# Editing a minibinder against a putative endonuclease domain

The target was the putative restriction endonuclease domain-containing protein from Microseira wollei.

Target sequence: MLVGTNFGIGAIVEDNLVIKAPDWFYVRSVLPTNPPNQTRRSYTPNLQGEVTAIVMEFLSETEGGEYSIKSKYPPGKWYYYERILQVPNYAIFALDAGWLELYQLDDGGRYQLQ

Starting binder: MKLFSKFKSKDEFLKKFFENGGKPILSKEEFRELLKESSPEQRKELQEYYVLFFLMNKVPGLQDYEVASSLYDSLRKKLKKKNQ

Predicted structure:
């Protein structure tokens, strides 16, 4: 398994590498490094292991990019997690307000608030 | 009704959480009442509890001690930075 903090998750979008670093994420199953025991500097789903099971963002300011559905390069975080990576669970915690939202992908691959 | 009196450490909190099968120790009403009586510092501890409880019940893969411990540490770090 892999747990990351401020650690980049990469994918190829329109022939460009996009890396976004959520505040915290978890992957259930990852392939060994090559060579073994190397420190990972980023994680690429479907190449280095399974899709990221959950991504979590902490809002310290109102209106971060965490809700951005921008589809044009470079994509917004919401679009990236929902449409590009297909992360099943997206959690957003508002530090100032003390509330938590959890979005989960439905059968159509769209986040629904839980 | 004091959250810190129930949990002396991260390890004690996680141990009790997993012993309870990941189910809530506090009801929604008890949590709300505890928030009303809490100091700013106690509210952060309650927020950490609520976040962990909610996520681990909605995302079964998070019911792993190492994963839960990492999430707890990240929450606590972010909440401490907010006060500085």
């Amino acid at each position: 398994m892999l747990v990351g903090t401020n650690f980049g998750i990469g994918a190829i979008v329109e022939d460009n590498l996009v890396i976004k670093a959520p505040d915290w994420f978890y992957v259930r199953s990852v392939l060994p490094t090559n060579p073994p025991n190397q420190t990972r500097r980023s994680y690429t789903p479907n190449l280095q292991g399974e899709v990221t099971a959950i991504v979590m963002e902490f809002l310290s300011e109102t209106e971060g990019g965490e809700y951005s559905i921008k589809s044009k390069y470079p994509p917004g975080k919401w679009y990236y997690y929902e449409r590009i990576l297909q992360v099943p669970n997206y959690a957003i915690f508002a530090l100032d307000a003390g509330w938590l939202e959890l979005y989960q992908l439905d059968d159509g691959g769209r986040y629904q608030l839980q | 009704m004091k959250l810190f009196s129930k949990f002396k450490s991260k390890d004690e909190f996680l141990k009790k959480f997993f012993e309870n099968g990941g189910k809530p120790i506090l009801s929604k009403e008890e949590f709300r009442e505890l928030l009303k009586e809490s100091s700013p510092e106690q509210r952060k501890e309650l927020q950490e509890y609520y976040v962990l409880f909610f996520l681990m019940n909605k995302v079964p893969g998070l019911q792993d001690y190492e994963v839960a411990s990492s999430l707890y540490d990240s929450l606590r770090k972010k909440l401490k930075k907010k006060n500085q």

All structures and changes in binding described here were predicted by computation, and none was observed in an experiment.

## 1. L75V

Binder L75, in helix 4, rested against target F58 and F93. In the prediction, L75V rendered the binder neither more nor less potent, so the starting design remained the running best. Valine still reached target F58 but not F93, which suggested that the latter contact was dispensable here.

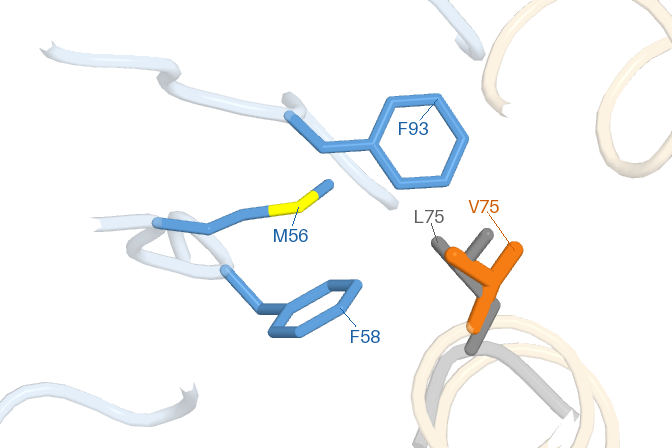
L75V beside target M56, F58 and F93, with the old side chain gray, the new one orange and target residues blue. Each close-up shows one of several predicted models, with close polar atoms joined by dashes; the discussion ignores those that don't recur across predictions.

## 2. E48A/F54Q/S74D

In helix 3, binder E48 had no stable partner and F54 lay against target L100 and L102, while S74 in helix 4 touched target F58. The edits seemed to leave predicted affinity intact and were not kept. Q54 retained only target L100, and D74 met target W24 instead of F58. These sites apparently tolerated polar replacements, at least in combination.

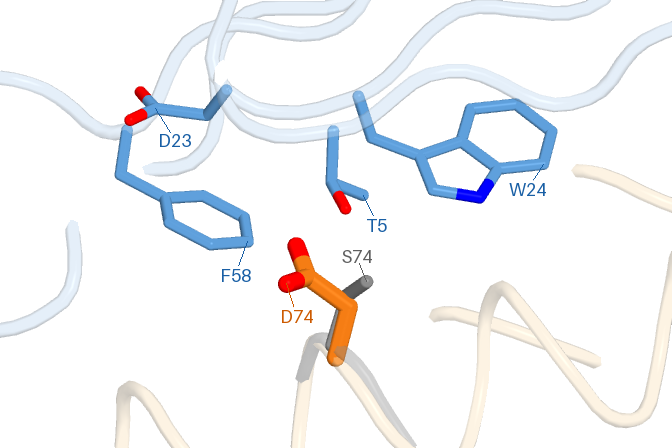
S74D with target T5, D23, W24 and F58.

## 3. A68L

Binder A68, in helix 4, made no lasting contact with the target. The model said A68L left the interface about as strong as before, and it was set aside. Leucine did not engage the target either, so its extra hydrophobic surface probably went unused. A backbone hydrogen bond appeared between binder P60 and target R28 without evident benefit.

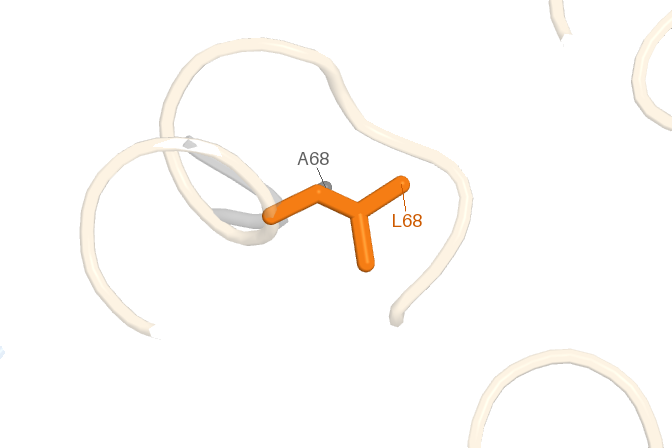
A68L, with no target residue near enough to draw.

## 4. E45D/E48A/K80D

Binder E45 and E48 in helix 3 and K80 in helix 4 all lacked stable target contacts. Once the edits were made, the predicted interaction was strengthened, and this design became the running best. The new residues also lacked partners, so contacts did not explain the gain. A changed charge distribution may have helped, but no single edit could be credited.

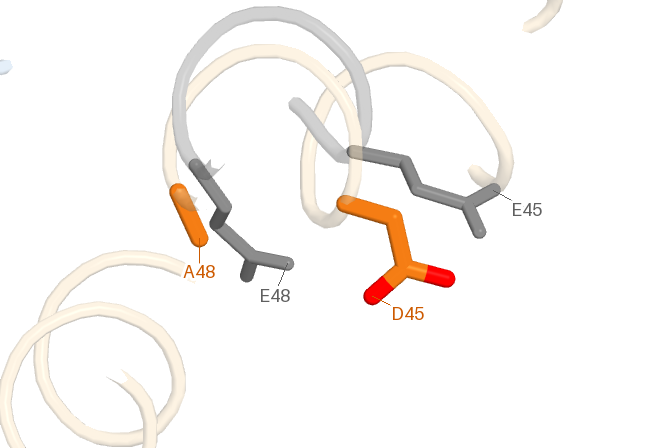
E45D and E48A, with no target residue near enough to draw.

## 5. L55I

Binder L55, in helix 3, sat among target M56, A91, L100 and L102. L55I left the binder's predicted potency about the same and was not carried forward. Isoleucine kept only target L100 from that group and picked up target I54. This hydrophobic patch seemed able to accommodate either branching pattern.

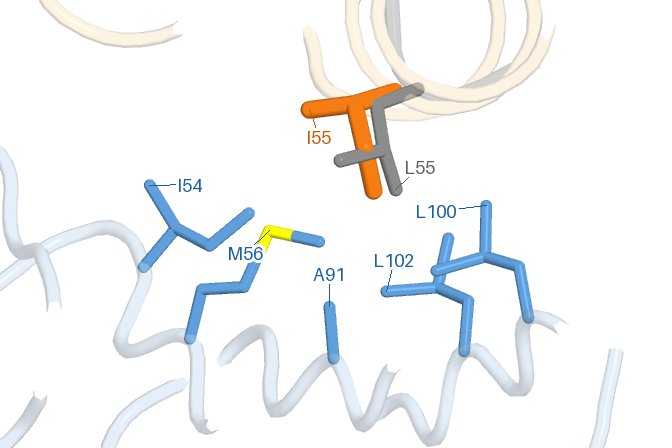
L55I with target I54, M56, A91, L100 and L102.

## 6. F54M/E66I/S70D

Binder F54 covered target L100 and L102. In helix 4, E66 touched target M1 and S70 hydrogen-bonded to target W24. The edits seemed to diminish predicted affinity and were dropped.

The binder shifted, with M54 against target F93 and L100 and neither I66 nor D70 holding a contact. Binder L55 also left target M56 and A91. The lost hydrogen bond and disturbed packing were plausible causes, though the edits could not be separated.

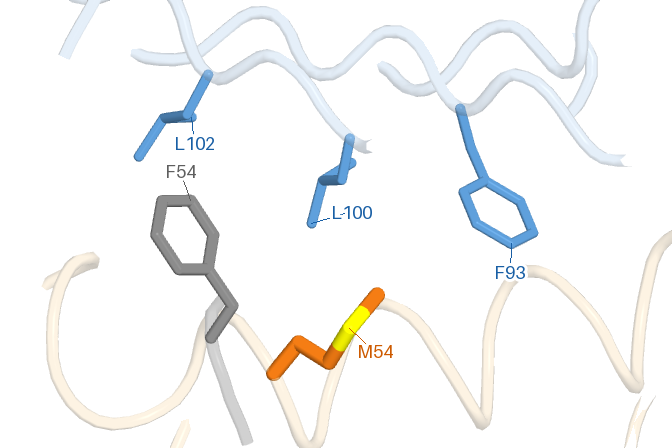
F54M with target F93, L100 and L102.

## 7. K28F/F31L/V59I

Binder K28 and F31, in helix 2, had no regular partners, while V59, in the loop between helices 3 and 4, touched target N89 and L102. The model said the edits left interface strength unchanged, and the running best stood.

In a shifted pose, F28 and L31 both reached target F93 and L95, F28 also met target G98, and I59 added target I54. Binder F54 and L55 gave up some packing, which may have cancelled those gains.

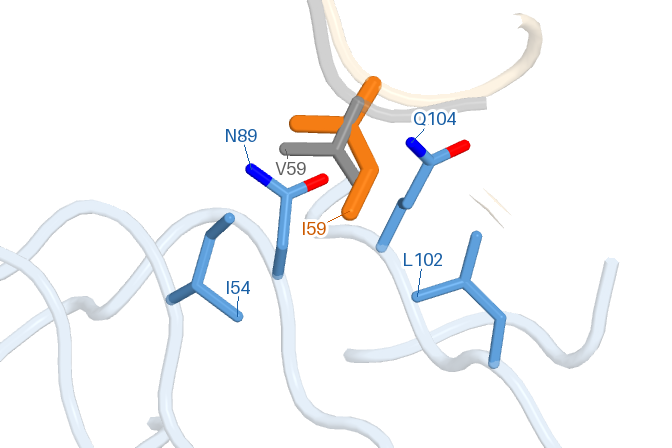
V59I with target I54, N89, L102 and Q104.

## 8. V59I/K78A/L79Y

Binder V59 touched target N89 and L102. In helix 4, K78 lay along target F58 and L95 and formed a salt bridge with D23, while L79 touched target L95. With the edits made, the predicted interaction was preserved as in the running best, which stayed in place.

I59 kept the same partners, A78 lost target D23, and Y79 added target F93. Either the salt bridge contributed little or the tyrosine made up for it.

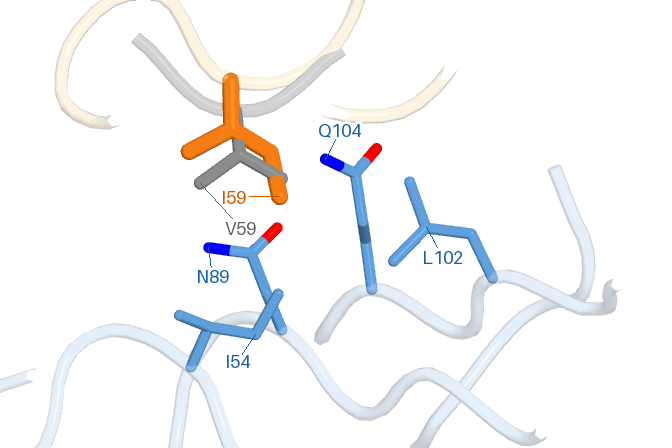
V59I with target I54, N89, L102 and Q104.

## 9. S70Y/L75V/K78P

Binder S70 hydrogen-bonded to target W24, L75 touched target F58 and F93, and K78 engaged target D23, F58 and L95. The edits rendered the binder less potent in the prediction and were discarded.

Y70 traded its hydrogen bond for contact with target M1 and V3, V75 kept only target F93, and P78 lost the salt bridge. Proline lacks the backbone hydrogen that a helix needs, making it a likely contributor, especially as L75V and alanine at 78 had been tolerated.

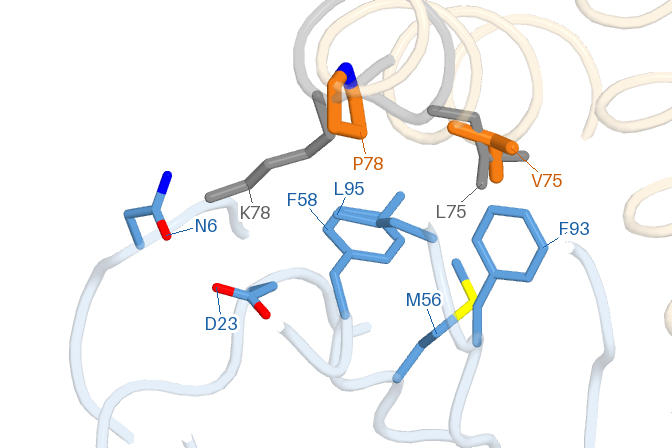
K78P and L75V with target N6, D23, M56, F58, F93 and L95.

## 10. V59K

Binder V59 was tucked against target N89 and L102. V59K seemed to diminish predicted affinity sharply and was rejected. Lysine held only target N89, and binder L55, L62 and K78 each lost a contact. The likely problem was a long, charged side chain in a largely hydrophobic site, where it would shed water without an opposite charge to compensate.

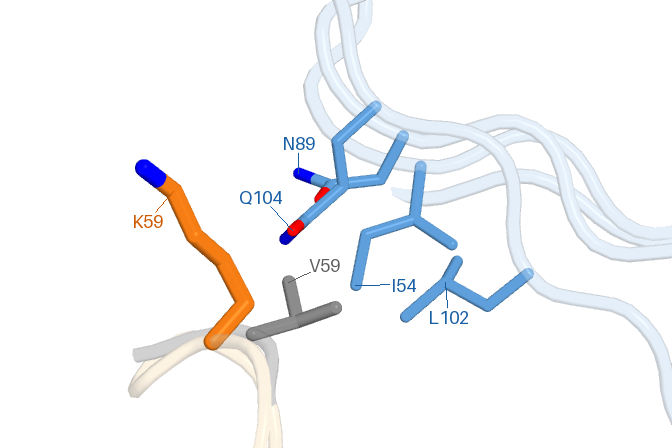
V59K with target I54, N89, L102 and Q104.

## 11. V59I

Binder V59, next to target N89 and L102, was again the only residue edited. The model said V59I left the interface about equally strong, so valine stayed. Isoleucine kept both partners, although binder K58 lost its backbone hydrogen bond to target Q104 and binder L62 left target W24. Beside design 10, this suggested that hydrophobic character mattered more here than exact size.

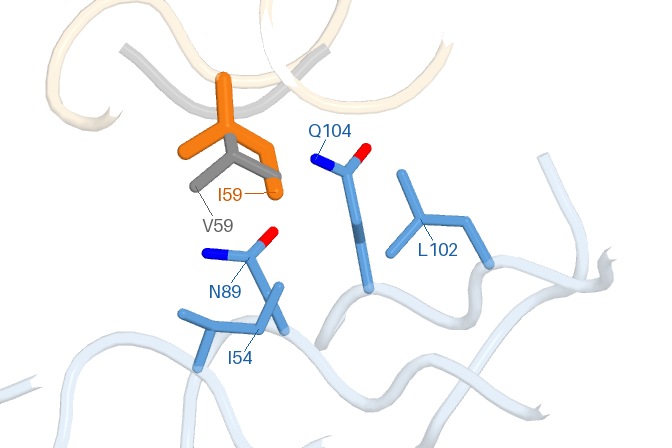
V59I with target I54, N89, L102 and Q104.

## 12. L62I/L71P/L79K

Binder loop residue L62 nestled against target W24, Y26 and I54. In helix 4, L71 touched target W24 and L79 touched target L95. Once the edits were made, the predicted interaction was severely undermined, and they were dropped.

The model could not place the binder reliably, so no new contacts could be read. Proline may have broken helix 4 where it faced target W24, though the other edits could have contributed.

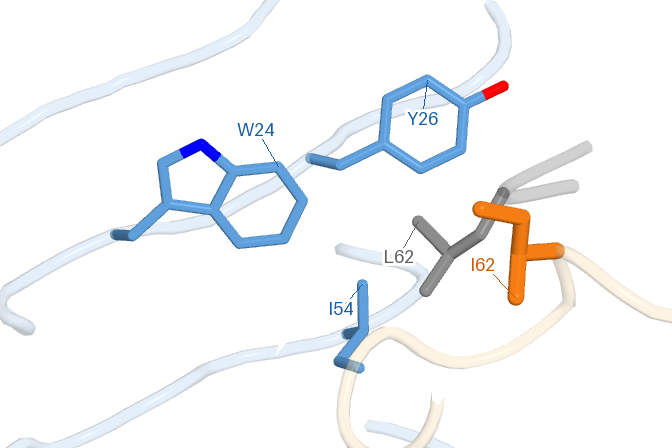
L62I with target W24, Y26 and I54, the variant overlaid on the earlier design's pose.

## 13. V51I/V67I/K78V

Binder V51, in helix 3, touched target M56, F93 and L100. In helix 4, V67 touched target M1, W24 and Y26, and K78 engaged target D23, F58 and L95. The edits rendered the binder more potent in the prediction, making this the running best.

The binder settled into a different pose. I51 met target M56, F58 and F93, I67 kept only target M1, and V78 lay against target T5, W24 and F58. Binder F31 reached target F93 and G98, and binder Q47 hydrogen-bonded to the backbone of target L95, while binder L55 left target A91, L100 and L102. The gain probably came from this overall repacking and could not be assigned to one edit.

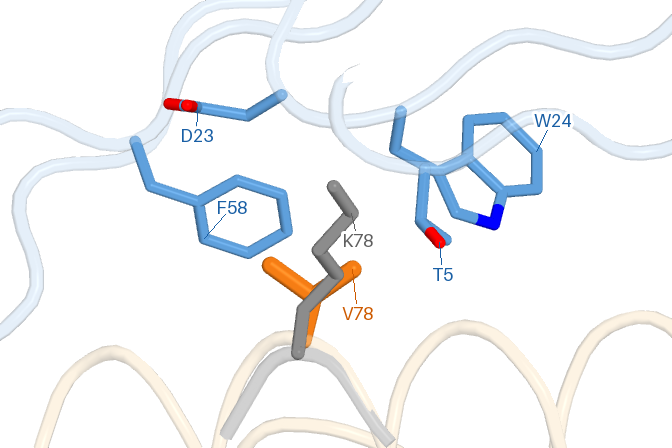
K78V with target T5, D23, W24 and F58, the old binder overlaid on the new pose.

## 14. F53M

Binder F53, in helix 3, had no persistent target contact. F53M seemed to enhance predicted affinity and joined the running best. Methionine made no such contact either, and the only change was that binder S70 left target M1. Contacts did not explain the result, although better packing within the binder was possible.

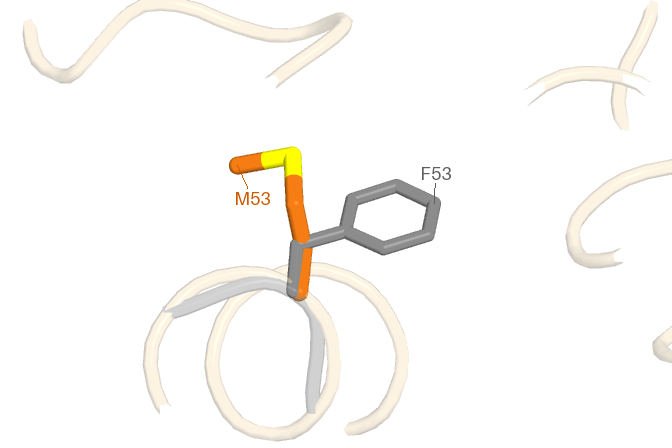
F53M, with no target residue near enough to draw.

## 15. I51V/V59I/I67V

Binder I51 touched target M56, F58 and F93, V59 touched target I54 and N89, and I67 touched target M1. The model said the edits greatly weakened the interface, and they were not kept.

The pose moved, with V51 back on target L100, I59 on target N89 and L102, and V67 back on target W24 and Y26. Binder F31 lost its contacts and Q47 its hydrogen bond. Since V59I had been neutral earlier, the two reversions were the likelier cause.

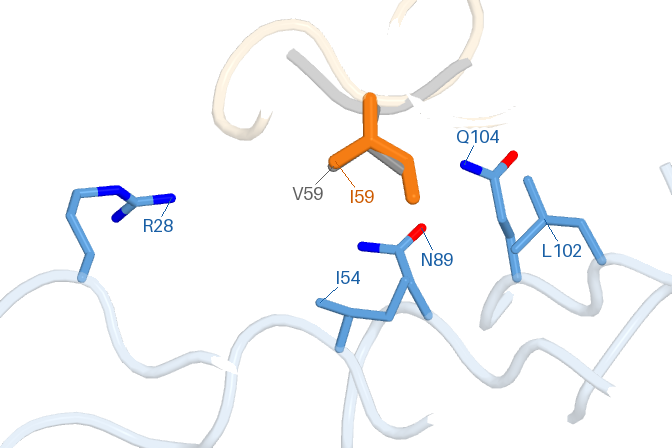
V59I with target R28, I54, N89, L102 and Q104.

## 16. I25L/V78K/L79Q

Binder loop residue I25 had no stable partner, V78 touched target T5, W24 and F58, and L79 touched target F58. With these edits made, the predicted interaction was badly undermined, and the running best was retained.

L25 remained unengaged, K78 restored the salt bridge to target D23, and Q79 only grazed target L95. The binder shifted, again losing the F31 contacts and the Q47 hydrogen bond. In the newer pose, hydrophobic packing around target F58 seemed worth more than that salt bridge.

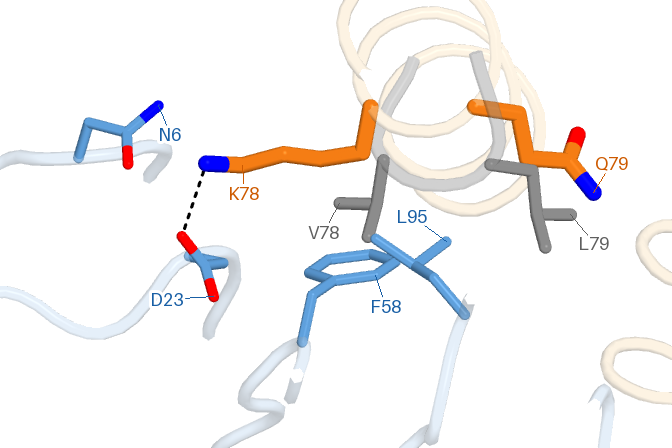
V78K and L79Q with target N6, D23, F58 and L95, the old binder overlaid on the new pose.

## 17. R32E/I51V/I67V

Binder R32, in helix 2, brushed target A97, G98 and W99. I51 sat against target M56, F58 and F93, and I67 against target M1. The edits rendered the binder far less potent in the prediction and were discarded.

E32 held no contact, and the valines took the same partners as in design 15, with the same losses at binder F31 and Q47. The repetition suggested that one or both isoleucines supported the newer pose, although the charge reversal could also have hurt.

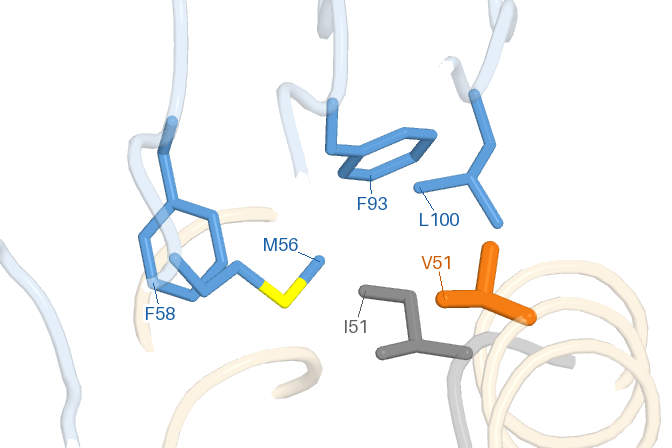
I51V with target M56, F58, F93 and L100.

## 18. Q47E/L62Y/E66R

Binder Q47, in helix 3, touched target F93 and hydrogen-bonded to the backbone of target L95. L62 rested on target Y26, and E66 skimmed target M1. The edits seemed to diminish predicted affinity greatly and were dropped.

E47 kept target F93 but lost the hydrogen bond, Y62 added target I54, and R66 had no partner. Binder R32 gained a hydrogen bond to the backbone of target A97. Glutamate cannot donate a hydrogen bond as glutamine does and brought charge to a hydrophobic patch, a plausible cause that was not tested alone.

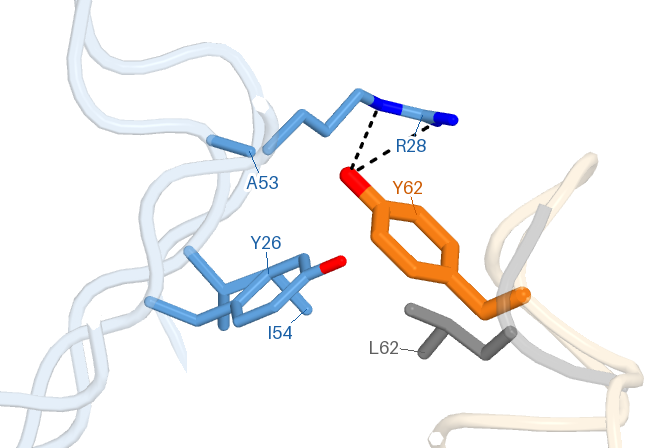
L62Y with target Y26, R28, A53 and I54.

## The resulting binder

Design 14 was the best overall, carrying E45D/E48A/V51I/F53M/V67I/K78V/K80D. It was predicted to bind far better than the starting design, with a confidently modelled interface.

Final sequence: MKLFSKFKSKDEFLKKFFENGGKPILSKEEFRELLKESSPEQRKDLQAYYILMFLMNKVPGLQDYEIASSLYDSLRKVLDKKNQ

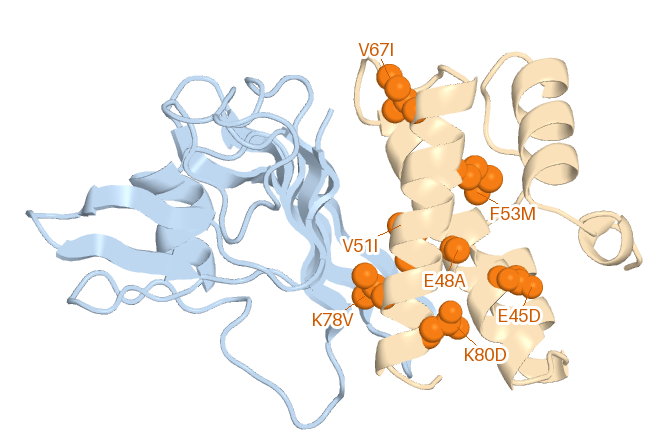
The whole final complex, with the target pale blue, the binder pale orange and side chains that differ from the start as orange spheres.

## What this target wants from a binder

The predictions favored hydrophobic coverage of the target's strands. From binder helix 3, I51 covered target M56, F58 and F93, F54 covered target L100 and L102, and L55 met target W24 and M56. From helix 4, L71, L75, V78 and L79 lined the patch around target W24 and F58. Isoleucines at 51 and 67 with valine at 78 were favored as a set, in a pose that also brought binder F31 onto target F93. Binder position 59 suited a small branched hydrophobe, with valine and isoleucine comparable in the earlier pose.

Polar contacts completed the favored interface: a neutral amide at binder 47 for the backbone of target L95, backbone hydrogen bonds from binder K58 and P60 to target Q104 and R28, a hydrogen bond from binder S74 to target W24, and a salt bridge from binder K82 to target D23. Away from the interface, the predictions also favored methionine at 53 and the combination E45D/E48A/K80D, for reasons the contacts did not reveal.

The predictions argued directly against lysine at binder 59. With less certainty, because the edits came in groups, they argued against proline in helix 4, polar replacements for V78 and L79 together, glutamate at 47, and returning both 51 and 67 to valine.